Q: What is the target?

A: It is major sperm protein from Trichinella, and the binder is a nanobody. All structures and binding changes described here are computed, not measured.

Q: The target sequence is: MPKPIPSELKTSPAERIVFNGPFEEKKNYPFSIINNGKEKIAYMIKLSNEMRTMCEPSHGVLDPGEKIWIRVHLEEFKPTVENTQPNTLTIEYCFPPEGSDKNFNPSWFRLNVIIRRKHVALEFNA

The starting nanobody is: QVQLQESGGGLVQPGGSLRLSCAASGFIFEFDALNWVRQAPEKGLEWVSAISSSGDRTYYKDSVKGRFTVSRDNAKNTLYLQMNSLKPEDAAQYYCAKGPFYSASSFKYRGQGTQVTVSS

In silico complex, binder last:
Amino acid sequence: MPKPIPSELKTSPAERIVFNGPFEEKKNYPFSIINNGKEKIAYMIKLSNEMRTMCEPSHGVLDPGEKIWIRVHLEEFKPTVENTQPNTLTIEYCFPPEGSDKNFNPSWFRLNVIIRRKHVALEFNA
Amino acid sequence: QVQLQESGGGLVQPGGSLRLSCAASGFIFEFDALNWVRQAPEKGLEWVSAISSSGDRTYYKDSVKGRFTVSRDNAKNTLYLQMNSLKPEDAAQYYCAKGPFYSASSFKYRGQGTQVTVSS
Repeated sequence: MPKPIPSELKTSPAERIVFNGPFEEKKNYPFSIINNGKEKIAYMIKLSNEMRTMCEPSHGVLDPGEKIWIRVHLEEFKPTVENTQPNTLTIEYCFPPEGSDKNFNPSWFRLNVIIRRKHVALEFNA
Repeated sequence: QVQLQESGGGLVQPGGSLRLSCAASGFIFEFDALNWVRQAPEKGLEWVSAISSSGDRTYYKDSVKGRFTVSRDNAKNTLYLQMNSLKPEDAAQYYCAKGPFYSASSFKYRGQGTQVTVSS
């Protein structure tokens, strides 16, 4: 039996989030995600620089057509050429097991399921 | 439902060693960076060490480099801090914490702490 694939998750902005300097104070940037598919999905967010960024929320379940806002929080830092290289925000998503409720369960991503990924660049304009 | 529980503190002489543990539940342990922070009496929280989600990157406050080692066991949902060559200035309540490491004062998710006392 072929495994189903979730419809493509869409984000706004679609490609990148830009943080403008100065960086001596904490910042946040709201962005949205939307499940344009016909079935609920589970999602979770991975950040390439876990030491400086976090997302709120970082995981959840989206009904068909549901749009939510996510805040990317950025800690203050002193910019250098090296530490202002772009980071990546990755949204991993999959179909939760059939019959599951909407309470997110991290084990869903360790099952034998297809996981799709949507990448959004995090850029720093010093 | 994020829960963090520190253990392994105690009384030790200068130059001694302790190994702290932090048991975690209620979140995806293997996807989160984790930190050790500490608080001495009448002082603010001080960041001590951090470890990336996979454990492949570790970070230390300068004053503990070479003496402390942070590690994690993602199969057991446990964070560790091996503390060697302990000094009186290391005495503090130690907490494990979830979140970015630049701002110890904004750690929203931390446990109850475990006390480390260093006395001659």

Where do they meet?

A: Numbering each chain sequentially, the binder's CDR1 loop lies against target Met44, Glu50, Phe104, Pro106 and Arg110. CDR2 meets target Glu50 and Met51, while CDR3 reaches target Lys26, Met51, Met54 and Glu75.

Q: Is F31L with D32Y, in CDR1, deleterious to binding?

A: No, it is predicted to be advantageous, and this mutant becomes the current lead. Leu31 keeps phenylalanine's contact with target Met44 and adds His59. Tyr32 hydrogen-bonds to target Ser58, where Asp32 had no steady partner. Its longer reach may help, though either mutation could be responsible.

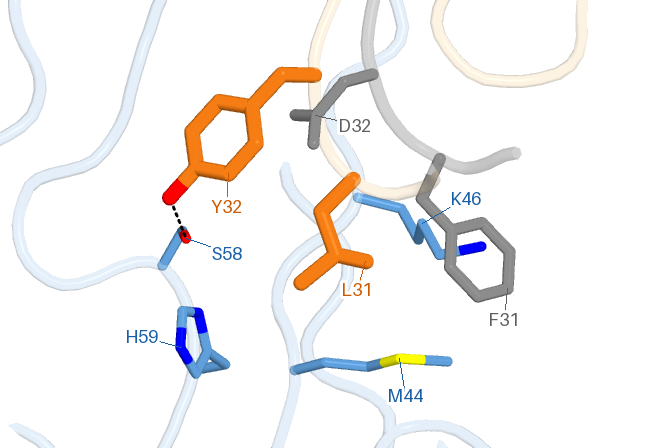
F31L and D32Y near target Met44, Ser58 and His59, with old side chains gray, new ones orange and target residues blue. Each close-up shows one of several predicted models, with close polar atoms joined by dashes; a bond that most other predictions lack is treated as absent in the text.

Q: Would the L31P mutant bind better or worse than the current lead?

A: Worse, by prediction. Binder residue 31 trades target Met44 and His59 for Ser58. Proline probably lacks leucine's reach and constrains the loop's backbone.

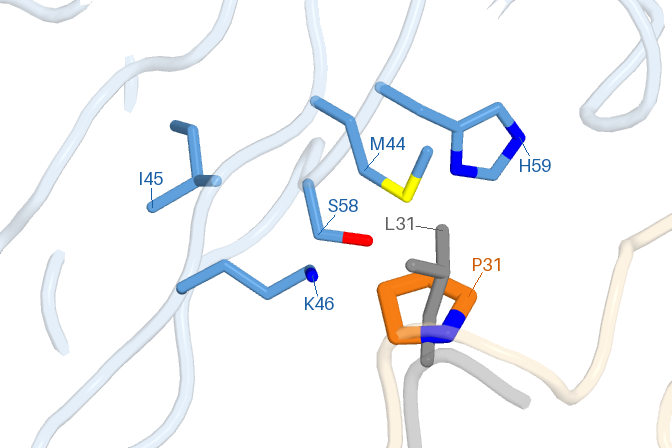
L31P beside target Met44, Ser58 and His59.

Q: Do A33P in CDR1 and F101I in CDR3 render the binder less effective?

A: No, it is modelled as about equally effective, and neither is kept. Pro33 rests against target Glu50, which alanine only grazed. Ile101 still touches target Met51, but its backbone hydrogen bond moves from Met51 to Glu50, perhaps an even exchange.

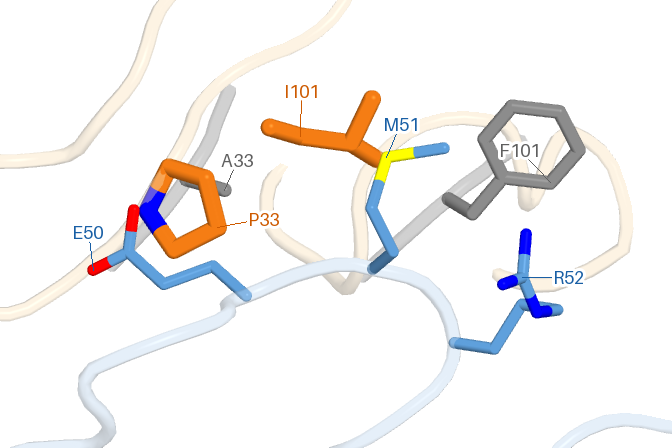
A33P and F101I with target Glu50, Met51 and Arg52.

Q: Does a mutant with S53N in CDR2 and P100Q in CDR3 bind less or more avidly?

A: Far less avidly, the prediction says. No reliable placement emerges, so its contacts are unknown. In the lead, Ser53 hydrogen-bonds to target Glu50, and Pro100 nestles against target Thr53, Met54 and Glu75. Either larger replacement could upset a close fit.

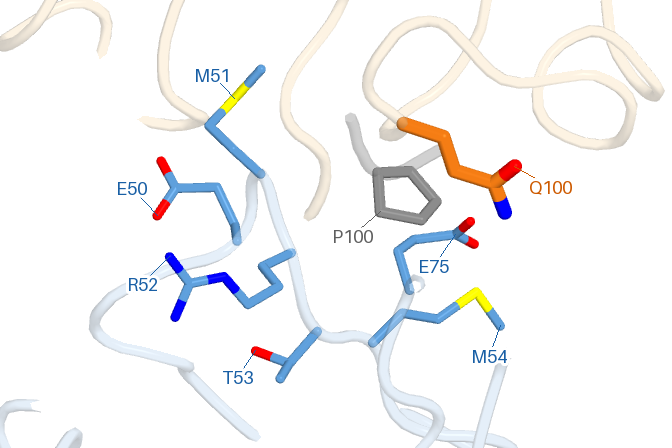
P100Q among target Thr53, Met54 and Glu75.

Q: Is L31W with S53Y deleterious?

A: Yes, severely so in the model, which cannot place this mutant with confidence. Bulky rings may crowd the spots where binder Leu31 meets target Met44 and His59 and binder Ser53 bonds to target Glu50, but their effects cannot be separated.

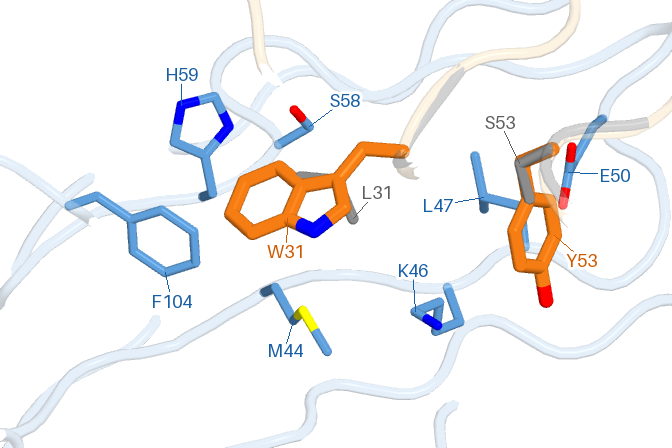
L31W and S53Y laid onto the earlier design's pose, near target Met44, Glu50 and His59.

Q: Would I28V and E30W in CDR1, plus F101I, bind better or worse?

A: Worse than the lead, as computed. Val28 keeps isoleucine's partners, and Ile101 shifts its backbone bonding from target Met51 to Glu50 and Arg52. Trp30 gains target Met44 but gives up glutamate's salt bridge to target Arg110. Losing that charge pairing plausibly outweighs the added contacts.

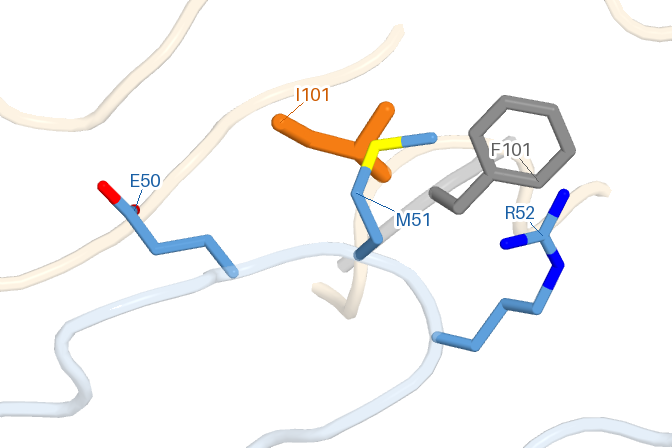
F101I beside target Glu50, Met51 and Arg52.

Q: Do I28E, A33K and S53N make the binder less effective?

A: Yes, far less effective in the prediction, with no trustworthy pose. Glu28 puts a charge where isoleucine lay against target His59, Phe104 and Pro106. Lys33 adds a long, charged chain near target Glu50 and Met51, and Asn53 may disturb serine's bonding to Glu50. Any could contribute.

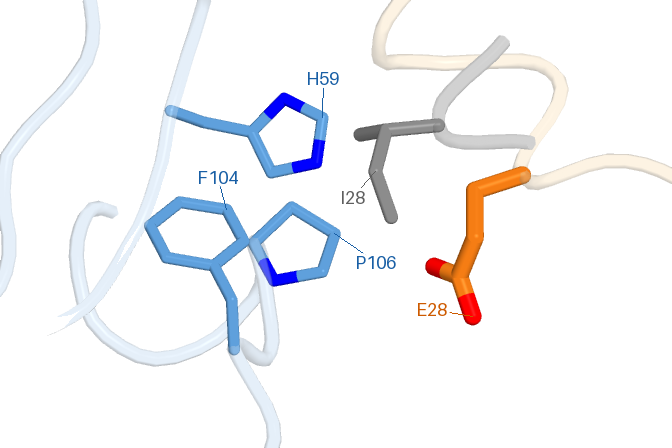
I28E with target His59, Phe104 and Pro106.

Q: Does L31Y alone bind less or more avidly?

A: Much less avidly, by prediction, and no dependable pose remains. Leucine fits against target Met44 and His59, and the starting phenylalanine was also accommodated, so tyrosine's extra hydroxyl may be the difficulty, or a ring may fit poorly alongside binder Tyr32.

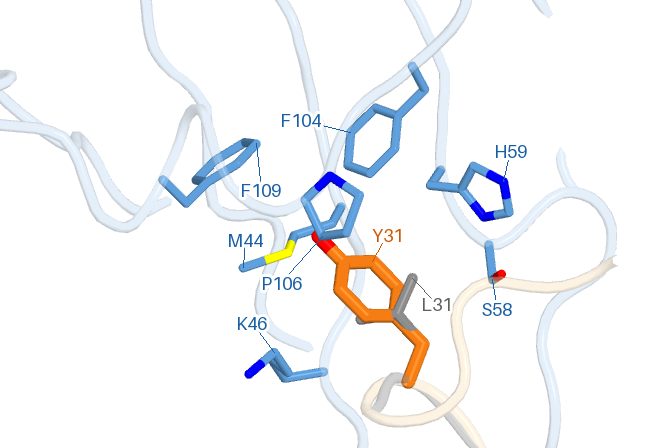
L31Y laid onto the earlier design's pose, near target Met44, His59 and Phe104.

Q: Is A33L deleterious?

A: No, it is computed to be advantageous, and it joins the current lead. Leu33 settles against target Glu50 and Met51, which alanine scarcely reached, and binder framework residue Trp47 now meets Met51 too. The longer nonpolar side chain probably fills spare room.

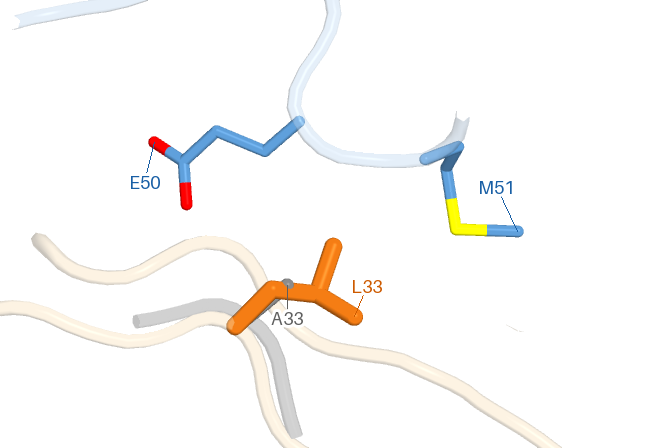
A33L beside target Glu50 and Met51.

Q: Would L31M, Y32A and L33V together bind better or worse?

A: The expected binding is worse. Met31 touches more of the target, but Ala32 loses the hydrogen bond to target Ser58, and neither Val33 nor binder Trp47 holds target Met51. Shortening residues 32 and 33 is the likely cost.

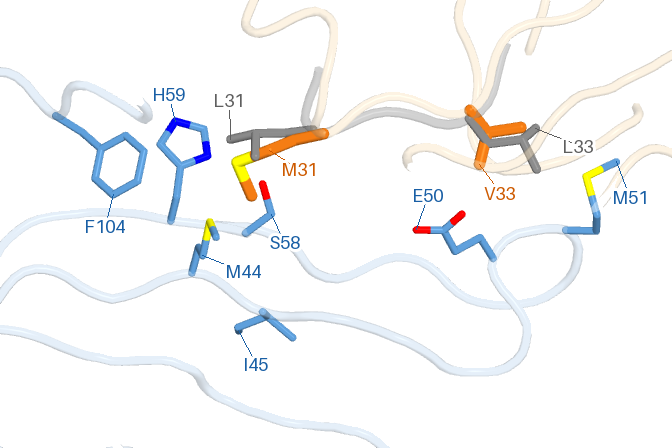
L31M and L33V with target Met44, Glu50, Met51 and His59.

Q: Do Y32S and L33A, with Y102R in CDR3, render the binder less effective?

A: Yes, less effective, as modelled. Ser32 and Ala33 merely brush target Glu50, giving up the bond to target Ser58 and their share of packing around Met51. Arg102 finds no steady partner, although tyrosine skimmed target Glu75 and Glu76. Nearby opposite charges do not guarantee a salt bridge.

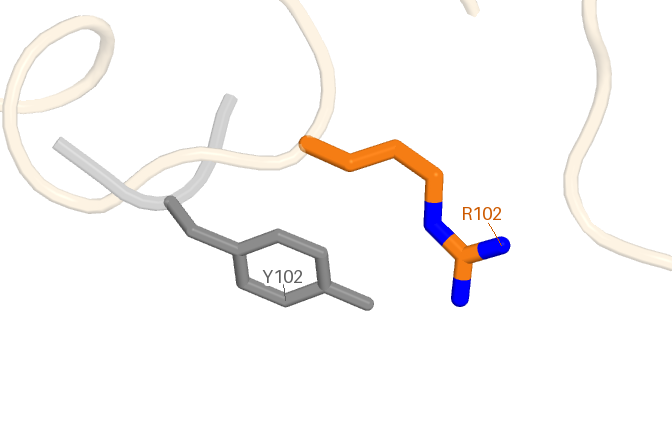
Y102R, with the old binder laid onto the new pose and no target residue close enough to draw.

Q: Does Y59R in CDR2, with Y102L, bind less or more avidly?

A: Less avidly, according to the prediction. Binder Arg59 touches target Met51 as tyrosine did, and Leu102 sits more firmly against target Glu75. These contacts do not explain the decline.

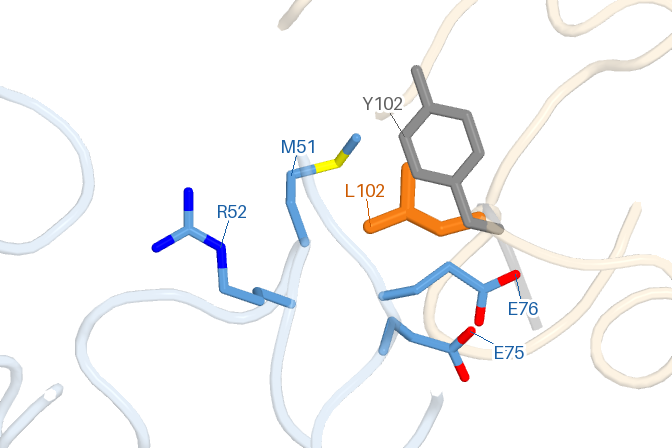
Y102L near target Met51, Glu75 and Glu76.

Q: Is I28V, with F101A and A104N in CDR3, deleterious?

A: No, the set is predicted to be advantageous, and all three enter the current lead. Val28 keeps target His59 and Pro106 but loses Phe104. Binder residues 101 and 104 go from glancing contacts to no steady ones. Meanwhile, binder Tyr102 gains target Met51 and binder Ser103 gains target Glu76. CDR3 may settle more comfortably, but no single mutation can be credited.

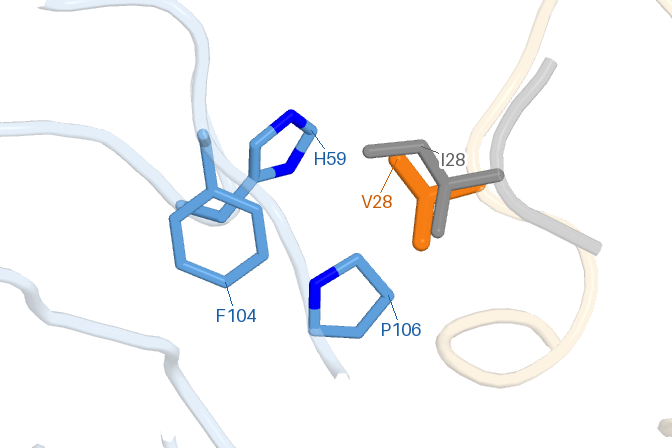
I28V with target His59, Phe104 and Pro106.

Q: Would Y32A, with S103T in CDR3, bind better or worse?

A: Worse, in the model. Ala32 loses tyrosine's contact with target Met54 and its bond to Ser58, and binder Leu33 loses a backbone bond to target Glu50. Thr103 keeps serine's bond to target Glu75 but not its contact with Glu76. Removing the tyrosine seems the larger loss.

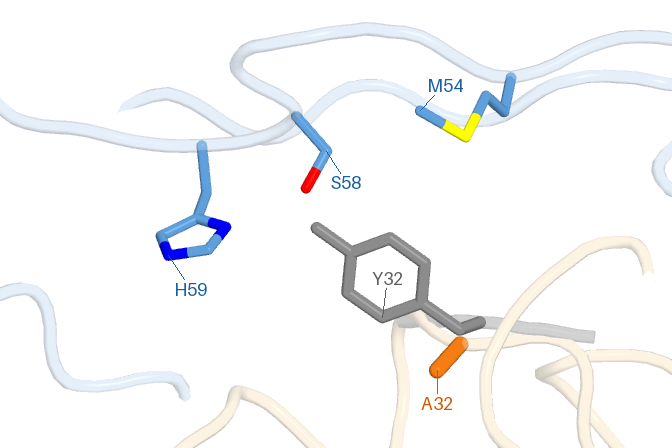
Y32A beside target Met54, Ser58 and His59.

Q: Does V28Q make the binder less effective?

A: Yes, it is predicted to be less effective. Gln28 keeps target Pro106 and bonds to the backbone of target Phe104, but leaves His59. Binder Tyr32 also loses target Met54 and Ser58, and binder Leu33 its bond to target Glu50. The new polar contact may pull CDR1 out of position.

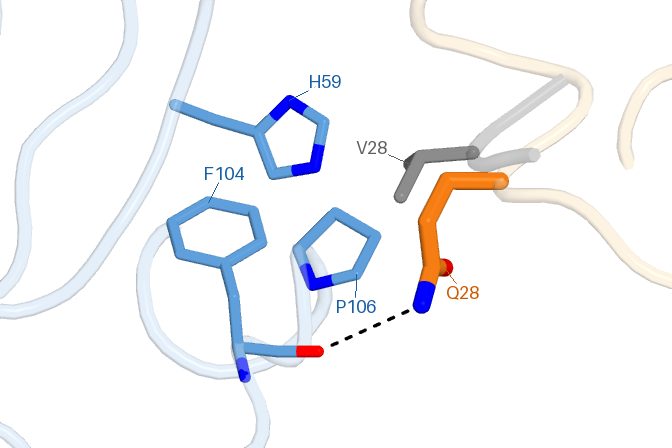
V28Q near target His59, Phe104 and Pro106.

Q: Which design is best overall?

A: The one carrying I28V, F31L, D32Y, A33L, F101A and A104N. Its predicted binding is far better than the start's, with moderate confidence in the interface.

Its sequence is: QVQLQESGGGLVQPGGSLRLSCAASGFVFELYLLNWVRQAPEKGLEWVSAISSSGDRTYYKDSVKGRFTVSRDNAKNTLYLQMNSLKPEDAAQYYCAKGPAYSNSSFKYRGQGTQVTVSS

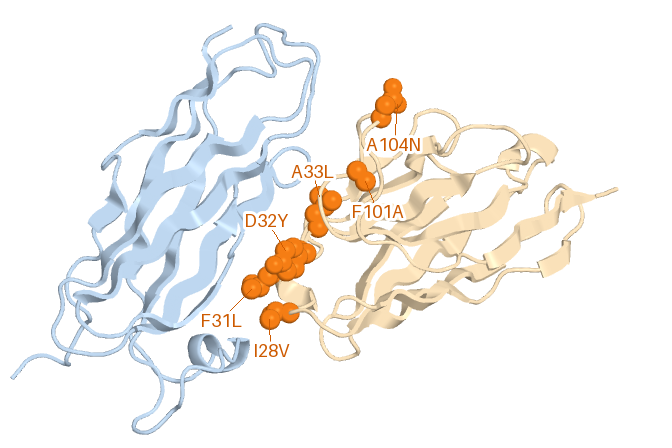
The whole final complex, with the target pale blue, the binder pale orange and side chains that differ from the start as orange spheres.

Q: What does this target want from a binder?

A: In CDR1, the predictions favor aliphatic side chains: valine or isoleucine at 28 against target His59 and Pro106, leucine at 31 against target Met44 and His59, and leucine at 33 against target Glu50 and Met51. Between them, binder Glu30 pairs with target Arg110, and binder Tyr32 reaches target Met54 and Ser58.

Elsewhere they favor keeping the binder's small, polar Ser53 at target Glu50, its Pro100 against target Met51 through Met54, and its Ser103 and Ser105 by target Glu75 and Glu76. Binder aromatics Trp47, Tyr59 and Tyr102 surround target Met51. Many of these preferences rest on combined mutations or on contacts alone.

The clearest things to avoid in the binder are proline or tyrosine at 31 and glutamine at 28. The predictions also disfavor every combination that shrinks Tyr32, enlarges Ser53 or replaces Glu30.